A tyrosine on a short helix, flanked by isoleucines and surrounded by charged side chains, marks the site considered here. The target is a polymerase beta nucleotidyltransferase domain-containing protein from Bacteroidales, possibly just one domain of it. The binder is a 125-residue nanobody.

Target sequence: MPYGLTDIELQKLNEVFAANGRIEKVILYGSRAKGNFKPFSDVDITLVGPSLSREDYHLILQEIDDLLLPYRFDISLYHSLKNPDLIDHIDRRGIEIYRR

Starting nanobody: QVQLVESGGGSVQAGGSLRLSCAASGRTSSLDHMAWFRQAPGKERENVAVINLLRDRTYYAESVKGRFTISRDNAKNTVYLQMNSLKPEDTAVYYCAADSRASGDIDEPERYNYWGQGTQVTVSS

The predicted pose of the binder on its target:
Amino acid sequence: MPYGLTDIELQKLNEVFAANGRIEKVILYGSRAKGNFKPFSDVDITLVGPSLSREDYHLILQEIDDLLLPYRFDISLYHSLKNPDLIDHIDRRGIEIYRR
Amino acid sequence: QVQLVESGGGSVQAGGSLRLSCAASGRTSSLDHMAWFRQAPGKERENVAVINLLRDRTYYAESVKGRFTISRDNAKNTVYLQMNSLKPEDTAVYYCAADSRASGDIDEPERYNYWGQGTQVTVSS
Repeated sequence: MPYGLTDIELQKLNEVFAANGRIEKVILYGSRAKGNFKPFSDVDITLVGPSLSREDYHLILQEIDDLLLPYRFDISLYHSLKNPDLIDHIDRRGIEIYRR
Repeated sequence: QVQLVESGGGSVQAGGSLRLSCAASGRTSSLDHMAWFRQAPGKERENVAVINLLRDRTYYAESVKGRFTISRDNAKNTVYLQMNSLKPEDTAVYYCAADSRASGDIDEPERYNYWGQGTQVTVSS
């Protein structure tokens, strides 16, 4: 179970990402990427795509929520992040889980 | 497939400057980072500098901070390493590397799945 997600759950997520051509990649970070997560740890992901709009973001959130997966997702747009410590963590330790 | 070609190496006196270039070709749109590593005789390959291509964010080894600058041409797939105030300890083969995988830390060689052939930099006292 990579990152505490089943292969089926990862496939469902990747189908949502693939439906939006402006997503270039998706990066997992946080405890699940480091391997020190608990069963209830958030799934921390950031969407890479400089063409992603605010409207794209909200639709993607809704589509992921509609999957009814048993996880709490923390989803961001990579190019909109401002916290330098978070950006450094994603750059250094983030794991690519999807590439267009 | 990504190919990396380094250029700009050579011999210089201590205190001098050199500028290395790394031209990337092929499927470069998938790259996240480009980096310079170096390897002196009898030593392990070590990171010198990294640039995140998504944000142009840069990272440096402590031994080169303030002396070396990594940069890129936004219109081209070329990354540069400007090396100033060179010391004999900077003598090494310098390698360009690129990452299209998100595994490992950005200063570790195993993170990078594309490598150039290397270019020799020799700094004489």

Residues are numbered sequentially along each chain, not by an antibody scheme. All structures and outcomes here are computed predictions, untested by experiment.

In the starting model, the binder's CDR2 lies against target Tyr78 and the helix bearing Pro84, Ile87, Asp88 and Asp91. CDR3 reaches target Arg92, Arg93, Glu96 and Arg99, while CDR1 meets target Lys25 and Arg99. Each variant is made from the best design so far and compared with it.

## Variant 1: R57Y and I106E

Do R57Y and I106E disrupt the binder's association with the target? Yes, association is predicted to suffer, and the starting design stays.

Binder Arg57 in CDR2 rests against target Pro84 and Ile87 and forms a salt bridge with Asp88. Binder Ile106 in CDR3 leans on target Arg92. Tyrosine gives up the positive charge, and although glutamate could in principle pair with Arg92, the variant cannot be placed reliably. Neither replacement can be blamed alone.

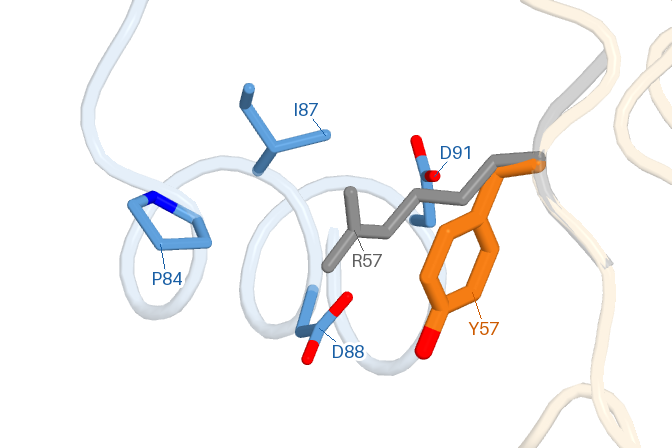
R57Y, overlaid on the earlier design's pose, with the old side chain gray, the new one orange and target Pro84, Ile87, Asp88 and Asp91 blue. Throughout, dashed lines are the polar contacts of just the one model drawn; some don't hold up in repeat predictions, and the text doesn't count them.

## Variant 2: I106Y

What is the net effect of I106Y on binding? A net loss is predicted, so isoleucine stays.

Binder Ile106 offers target Arg92 a compact nonpolar surface. Aromatic rings often stack on arginine, but no dependable arrangement emerges for this tyrosine. Its shape may fit the spot poorly.

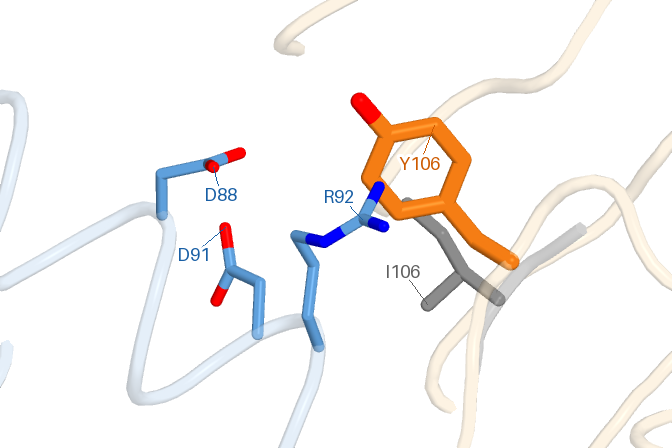
I106Y beside target Asp88, Asp91 and Arg92.

## Variant 3: R55I

Does R55I help, hurt or make no difference? It hurts predicted binding and is dropped.

Binder Arg55 in CDR2 hydrogen-bonds to the backbone of target Tyr78 and Leu81 and lies against Tyr78 and Ile87. An isoleucine side chain cannot make those hydrogen bonds, and the variant's position on the target is uncertain. The starting design, at least, may depend on them.

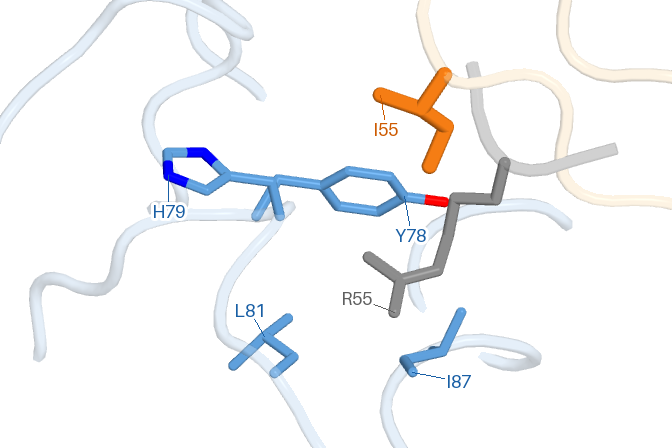
R55I near target Tyr78, His79, Leu81 and Ile87.

## Variant 4: A102L

Does A102L weaken or strengthen binding? It weakens modelled binding, and alanine remains.

Binder Ala102 in CDR3 touches target Glu96. Leucine adds nonpolar bulk, yet yields no trustworthy complex in which to inspect new contacts. Extra hydrophobic surface alone appears insufficient here.

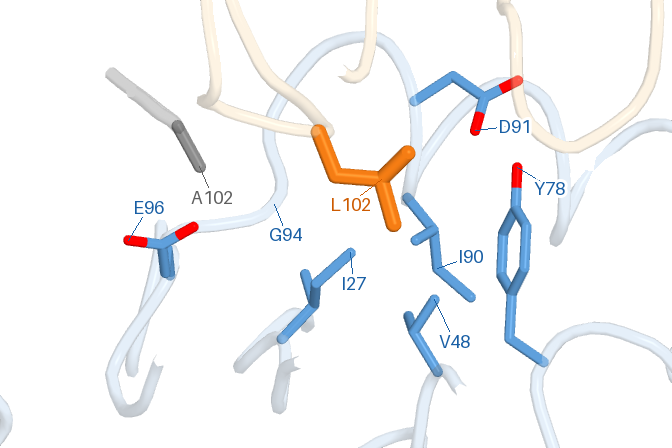
A102L, overlaid on the earlier pose, among target Ile27, Tyr78, Ile90, Gly94 and Glu96.

## Variant 5: S30Q, R55W and S103Y

Would S30Q, R55W and S103Y be worth keeping together? No, predicted binding declines with them.

Binder Ser30 in CDR1 makes a backbone hydrogen bond to target Arg99, binder Arg55 holds the backbone around target Tyr78, and binder Ser103 in CDR3 has no consistent partner. With all three enlarged, the nanobody has no clear placement. Losing the arginine's hydrogen bonds may contribute again, but the effects cannot be separated.

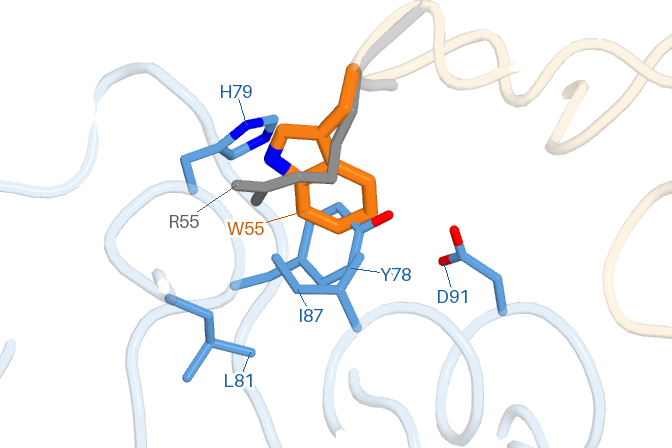
R55W, overlaid on the earlier pose, near target Tyr78, His79, Leu81 and Ile87.

## Variant 6: R57I

Does R57I disrupt association? No, predicted association is about the same, and the starting design is retained.

Isoleucine keeps the contact with target Ile87 but loses Pro84 and the salt bridge to Asp88. Nearby, binder Arg55 leaves target Ile87, and binder Tyr59 loses its hydrogen bond to target Asp88. That so little changes overall suggests the bonds to Asp88 are dispensable.

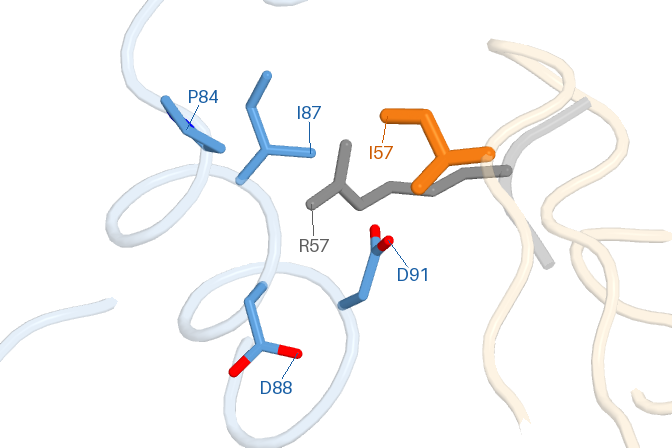
R57I facing target Pro84, Ile87, Asp88 and Asp91.

## Variant 7: I106V

What is the net effect of I106V? A net loss in computed binding, so it is not adopted.

Valine is only one carbon smaller than the isoleucine resting on target Arg92, yet the binding geometry becomes uncertain. Since the larger tyrosine also fares worse, this position may need a close match in size and shape.

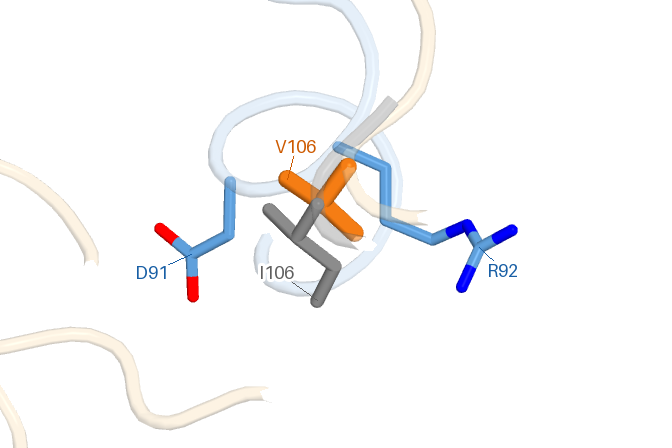
I106V next to target Asp91 and Arg92.

## Variant 8: A102F

Is A102F helpful, harmful or neutral? It helps predicted binding and gives the best design so far.

Where alanine touches only target Glu96, phenylalanine spreads across Ile27, Asp91, Gly94, Ile95 and Glu96, and its backbone hydrogen-bonds to that of Glu96. Binder Asp105 loses its packing and salt bridge with target Arg92, apparently an affordable cost. Given leucine's result, a flat ring probably suits this junction of helix and strand, where target Gly94 has no side chain in the way.

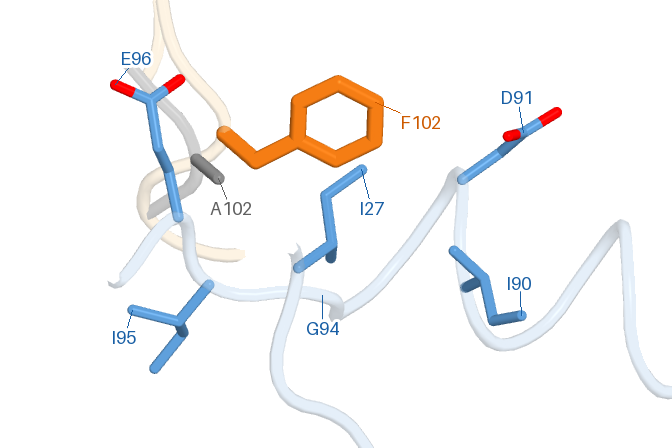
A102F among target Ile27, Ile90, Asp91, Gly94, Ile95 and Glu96.

## Variant 9: D105F

Does D105F weaken or strengthen binding? It greatly weakens predicted binding and is discarded.

In the best design so far, binder Asp105 in CDR3 forms a salt bridge with target Arg93. Phenylalanine removes the negative charge, and no reliable complex results. The target's adjacent Arg92 and Arg93 plausibly favor an acidic partner.

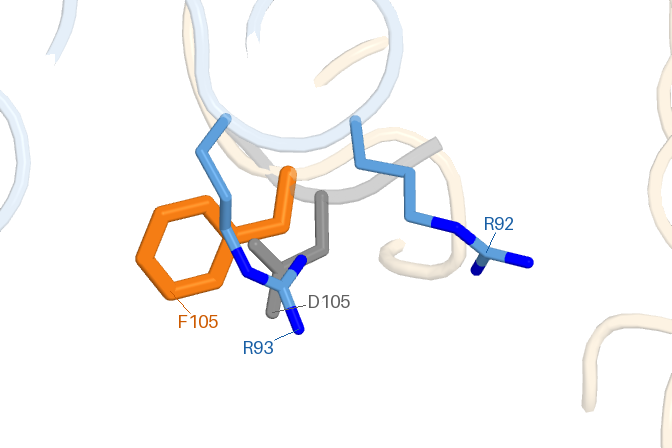
D105F beside target Arg92 and Arg93.

## Variant 10: S30P, R57P and F102W

If S30P, R57P and F102W were adopted, would they be worth keeping? No, expected binding falls sharply.

Binder Ser30 now only grazes target Arg99, but binder Arg57 still meets target Pro84, Ile87 and Asp88, and binder Phe102 covers the patch around target Gly94. The variant's contacts cannot be assigned with confidence. Proline restricts the backbone and removes an amide hydrogen, so either proline could distort its loop. The result says little about tryptophan alone.

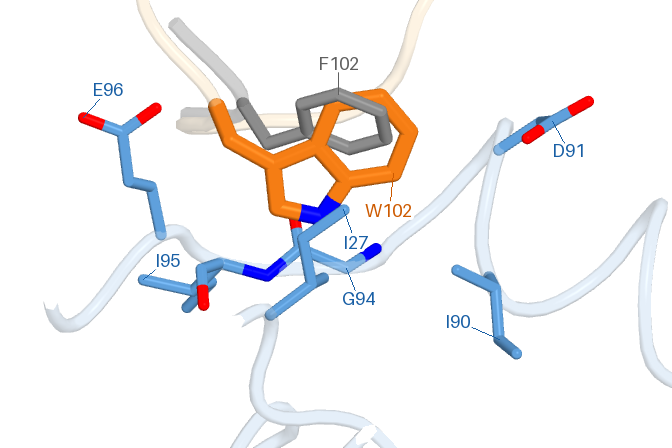
F102W, overlaid on the earlier pose, near target Ile27, Ile90, Gly94 and Glu96.

## Variant 11: L54T and S103T

Do L54T and S103T disrupt association? Yes, the predicted disruption is severe, and neither is kept.

Binder Leu54 in CDR2 sits against target Tyr78, while binder Ser103 just brushes target Gly94. With both threonines, the nanobody finds no convincing position. A shorter, more polar side chain against the tyrosine ring is a plausible cause, though this pair does not isolate it.

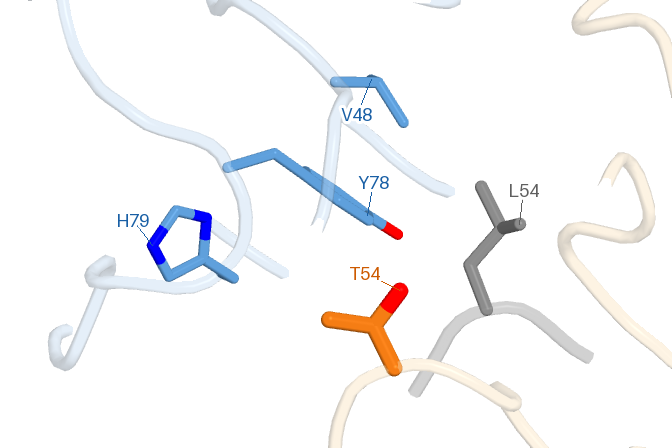
L54T near target Val48, Tyr78 and His79.

## Variant 12: R55I, S100N and R101H

What is the net effect of combining R55I, S100N and R101H? A net gain in predicted binding, and all three carry forward.

Binder Ile55 still lies against target Tyr78 and Ile87, without arginine's hydrogen bonds. In CDR3, Asn100 preserves the backbone hydrogen bond to target Arg99, and His101 trades a salt bridge with target Glu96 for a hydrogen bond and close packing. Binder His33 also gains a hydrogen bond to target Asp91, and binder Asp105 recovers its packing and salt bridge with target Arg92.

R55I alone is unfavorable in the starting design, so context seems to matter. Binder Phe102 or the accompanying replacements may compensate.

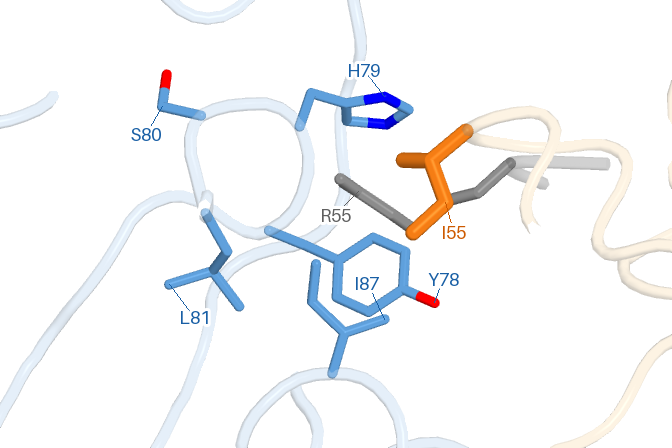
R55I beside target Tyr78, His79, Ser80, Leu81 and Ile87.

## Variant 13: H33F and I55L

Do H33F and I55L help, hurt or leave binding alone? They are predicted to help, and the variant becomes the best design so far.

In CDR1, Phe33 presses against target Asp91 in place of histidine's hydrogen bond. Binder Leu55 touches target Tyr78 and Ile87 just as isoleucine does, while binder Phe102 loses a contact that it has with target Ile90 in the preceding design. These contacts do not readily explain the gain.

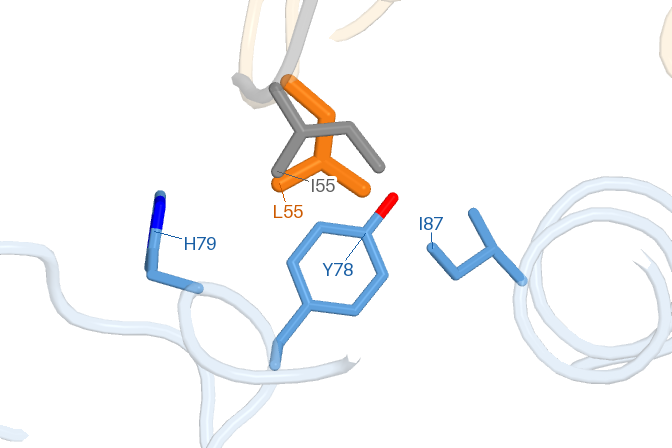
I55L facing target Tyr78, His79 and Ile87.

## Variant 14: L55Y, Y59L and H101Y

Do L55Y, Y59L and H101Y weaken or strengthen binding? They weaken modelled binding greatly and are set aside.

Binder Leu55 covers target Tyr78 and Ile87. Binder Tyr59 in CDR2 lies along target Asp88 and Asp91, hydrogen-bonding to the latter, and binder His101 bonds to target Glu96. No dependable complex remains after the change. The missing hydroxyl at position 59, or crowding by either new tyrosine, could be responsible.

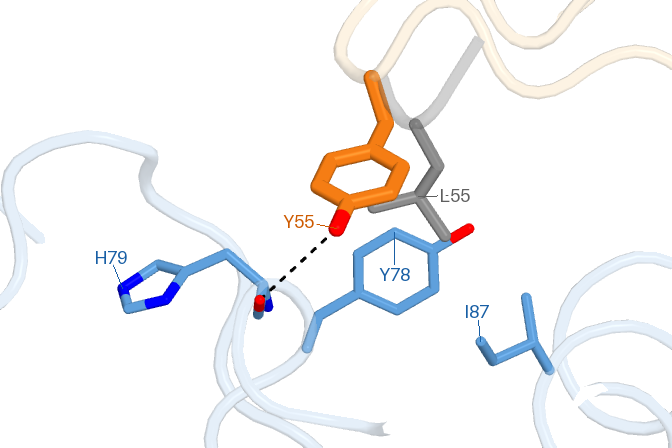
L55Y near target Tyr78, His79 and Ile87.

## Variant 15: R57Y

Would R57Y be worth keeping on its own? No, predicted binding drops steeply.

Binder Arg57 now hydrogen-bonds to the backbone of target Pro84 and rests on Pro84 and Ile87. With tyrosine, the binder's placement is unresolved. Isoleucine is tolerated in the starting design, so the broad, rigid ring may be more of a problem than the lost charge.

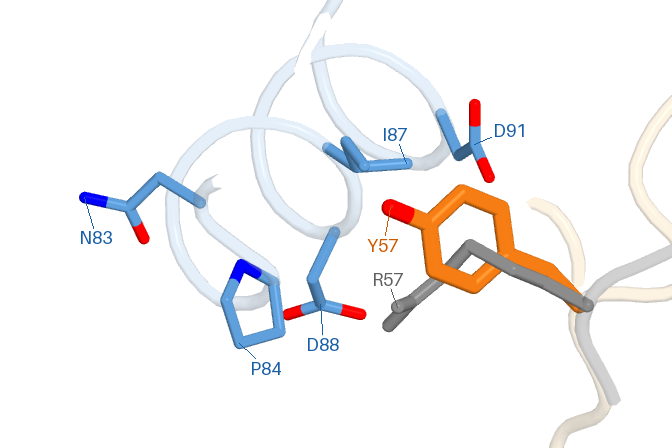
R57Y, overlaid on the earlier pose, near target Asn83, Pro84, Ile87 and Asp88.

## Variant 16: F102W

Does F102W alone disrupt association? No, it is predicted to promote association, and tryptophan is kept.

By this stage, binder Phe102 touches target Lys25 and Ile27 and retains the backbone hydrogen bond with Glu96. Tryptophan gives up that bond and Lys25, but reaches target Ile27, Tyr78, Ile90, Asp91, Gly94 and Glu96. Its larger ring system appears to fill the hollow more completely. This points toward the prolines as the trouble in variant 10, although the surrounding design differs.

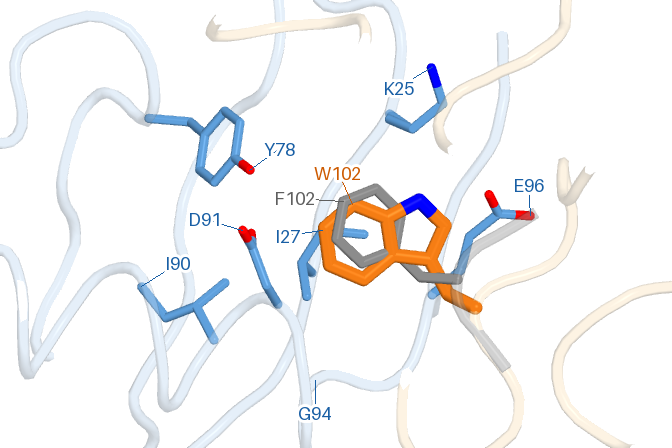
F102W among target Lys25, Ile27, Tyr78, Ile90, Asp91, Gly94 and Glu96.

## Variant 17: L54G

What is the net effect of L54G? A net loss in expected binding, so leucine stays.

Glycine removes the side chain lying against target Tyr78 and only skims target His79. Binder Asp32 is no longer close to the like charge of target Glu96, but any relief seems too small to compensate. The result supports a role for nonpolar contact with the tyrosine.

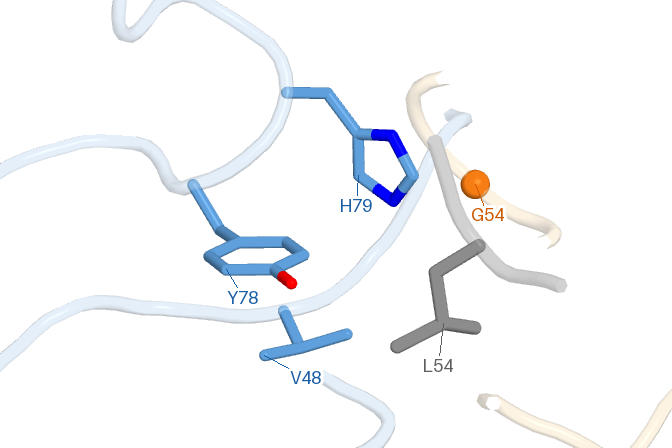
L54G beside target Val48, Tyr78 and His79.

## Variant 18: L55I

How does L55I rate: helpful, harmful or neutral? It is roughly neutral for predicted binding, and leucine is retained.

Leucine touches target Tyr78, His79 and Ile87, whereas isoleucine keeps only Tyr78, so the other contacts appear to add little. The near tie also hints that H33F supplies the gain in variant 13, though it is never tried alone.

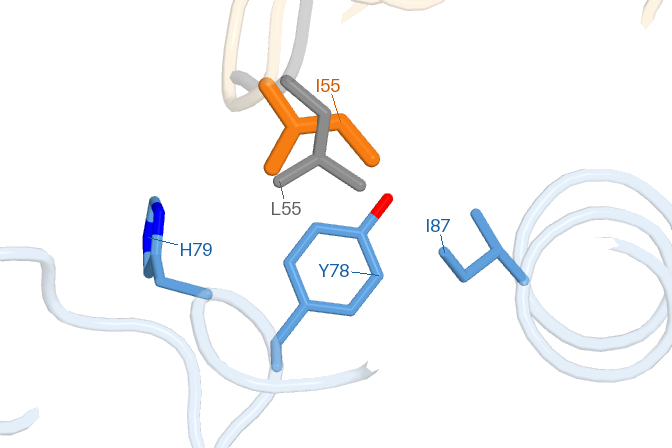
L55I near target Tyr78, His79 and Ile87.

## The resulting design

The best design overall is variant 16, which carries H33F, R55L, S100N, R101H and A102W relative to the start. Its predicted binding is far better than the starting nanobody's, and its interface is modelled with confidence.

Final sequence: QVQLVESGGGSVQAGGSLRLSCAASGRTSSLDFMAWFRQAPGKERENVAVINLLLDRTYYAESVKGRFTISRDNAKNTVYLQMNSLKPEDTAVYYCAADNHWSGDIDEPERYNYWGQGTQVTVSS

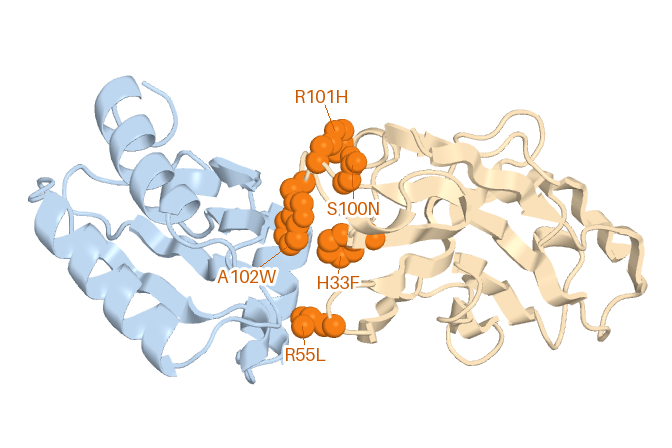
The whole final complex, with the target pale blue, the binder pale orange and the side chains that differ from the start as orange spheres.

## What this target wants

The predictions favor a large, flat aromatic side chain at binder position 102, in the hollow lined by target Ile27, Tyr78, Ile90 and Gly94. Tryptophan does best of those tried, and phenylalanine also helps. Against target Tyr78, they favor leucine at binder position 54 and, in the later designs, leucine or isoleucine at 55.

Along the target helix, the favored binder keeps Arg57 against target Pro84 and Ile87, with binder Phe33, Asn52 and Tyr59 around target Asp91. Target Arg92 is met by the binder's acidic Asp105 and Asp107 and nonpolar Ile106. At the edge, binder Asp32 pairs with target Lys25, and the backbone of binder Asn100 bonds to target Arg99. Several of these contacts appear in the model without being tested individually.

The predictions argue against leucine at binder position 102, glycine at 54, tyrosine at 57, phenylalanine at 105, and valine or tyrosine at 106. Prolines at 30 and 57 and aromatic rings at 55 are also suspect, though they appear only alongside other replacements.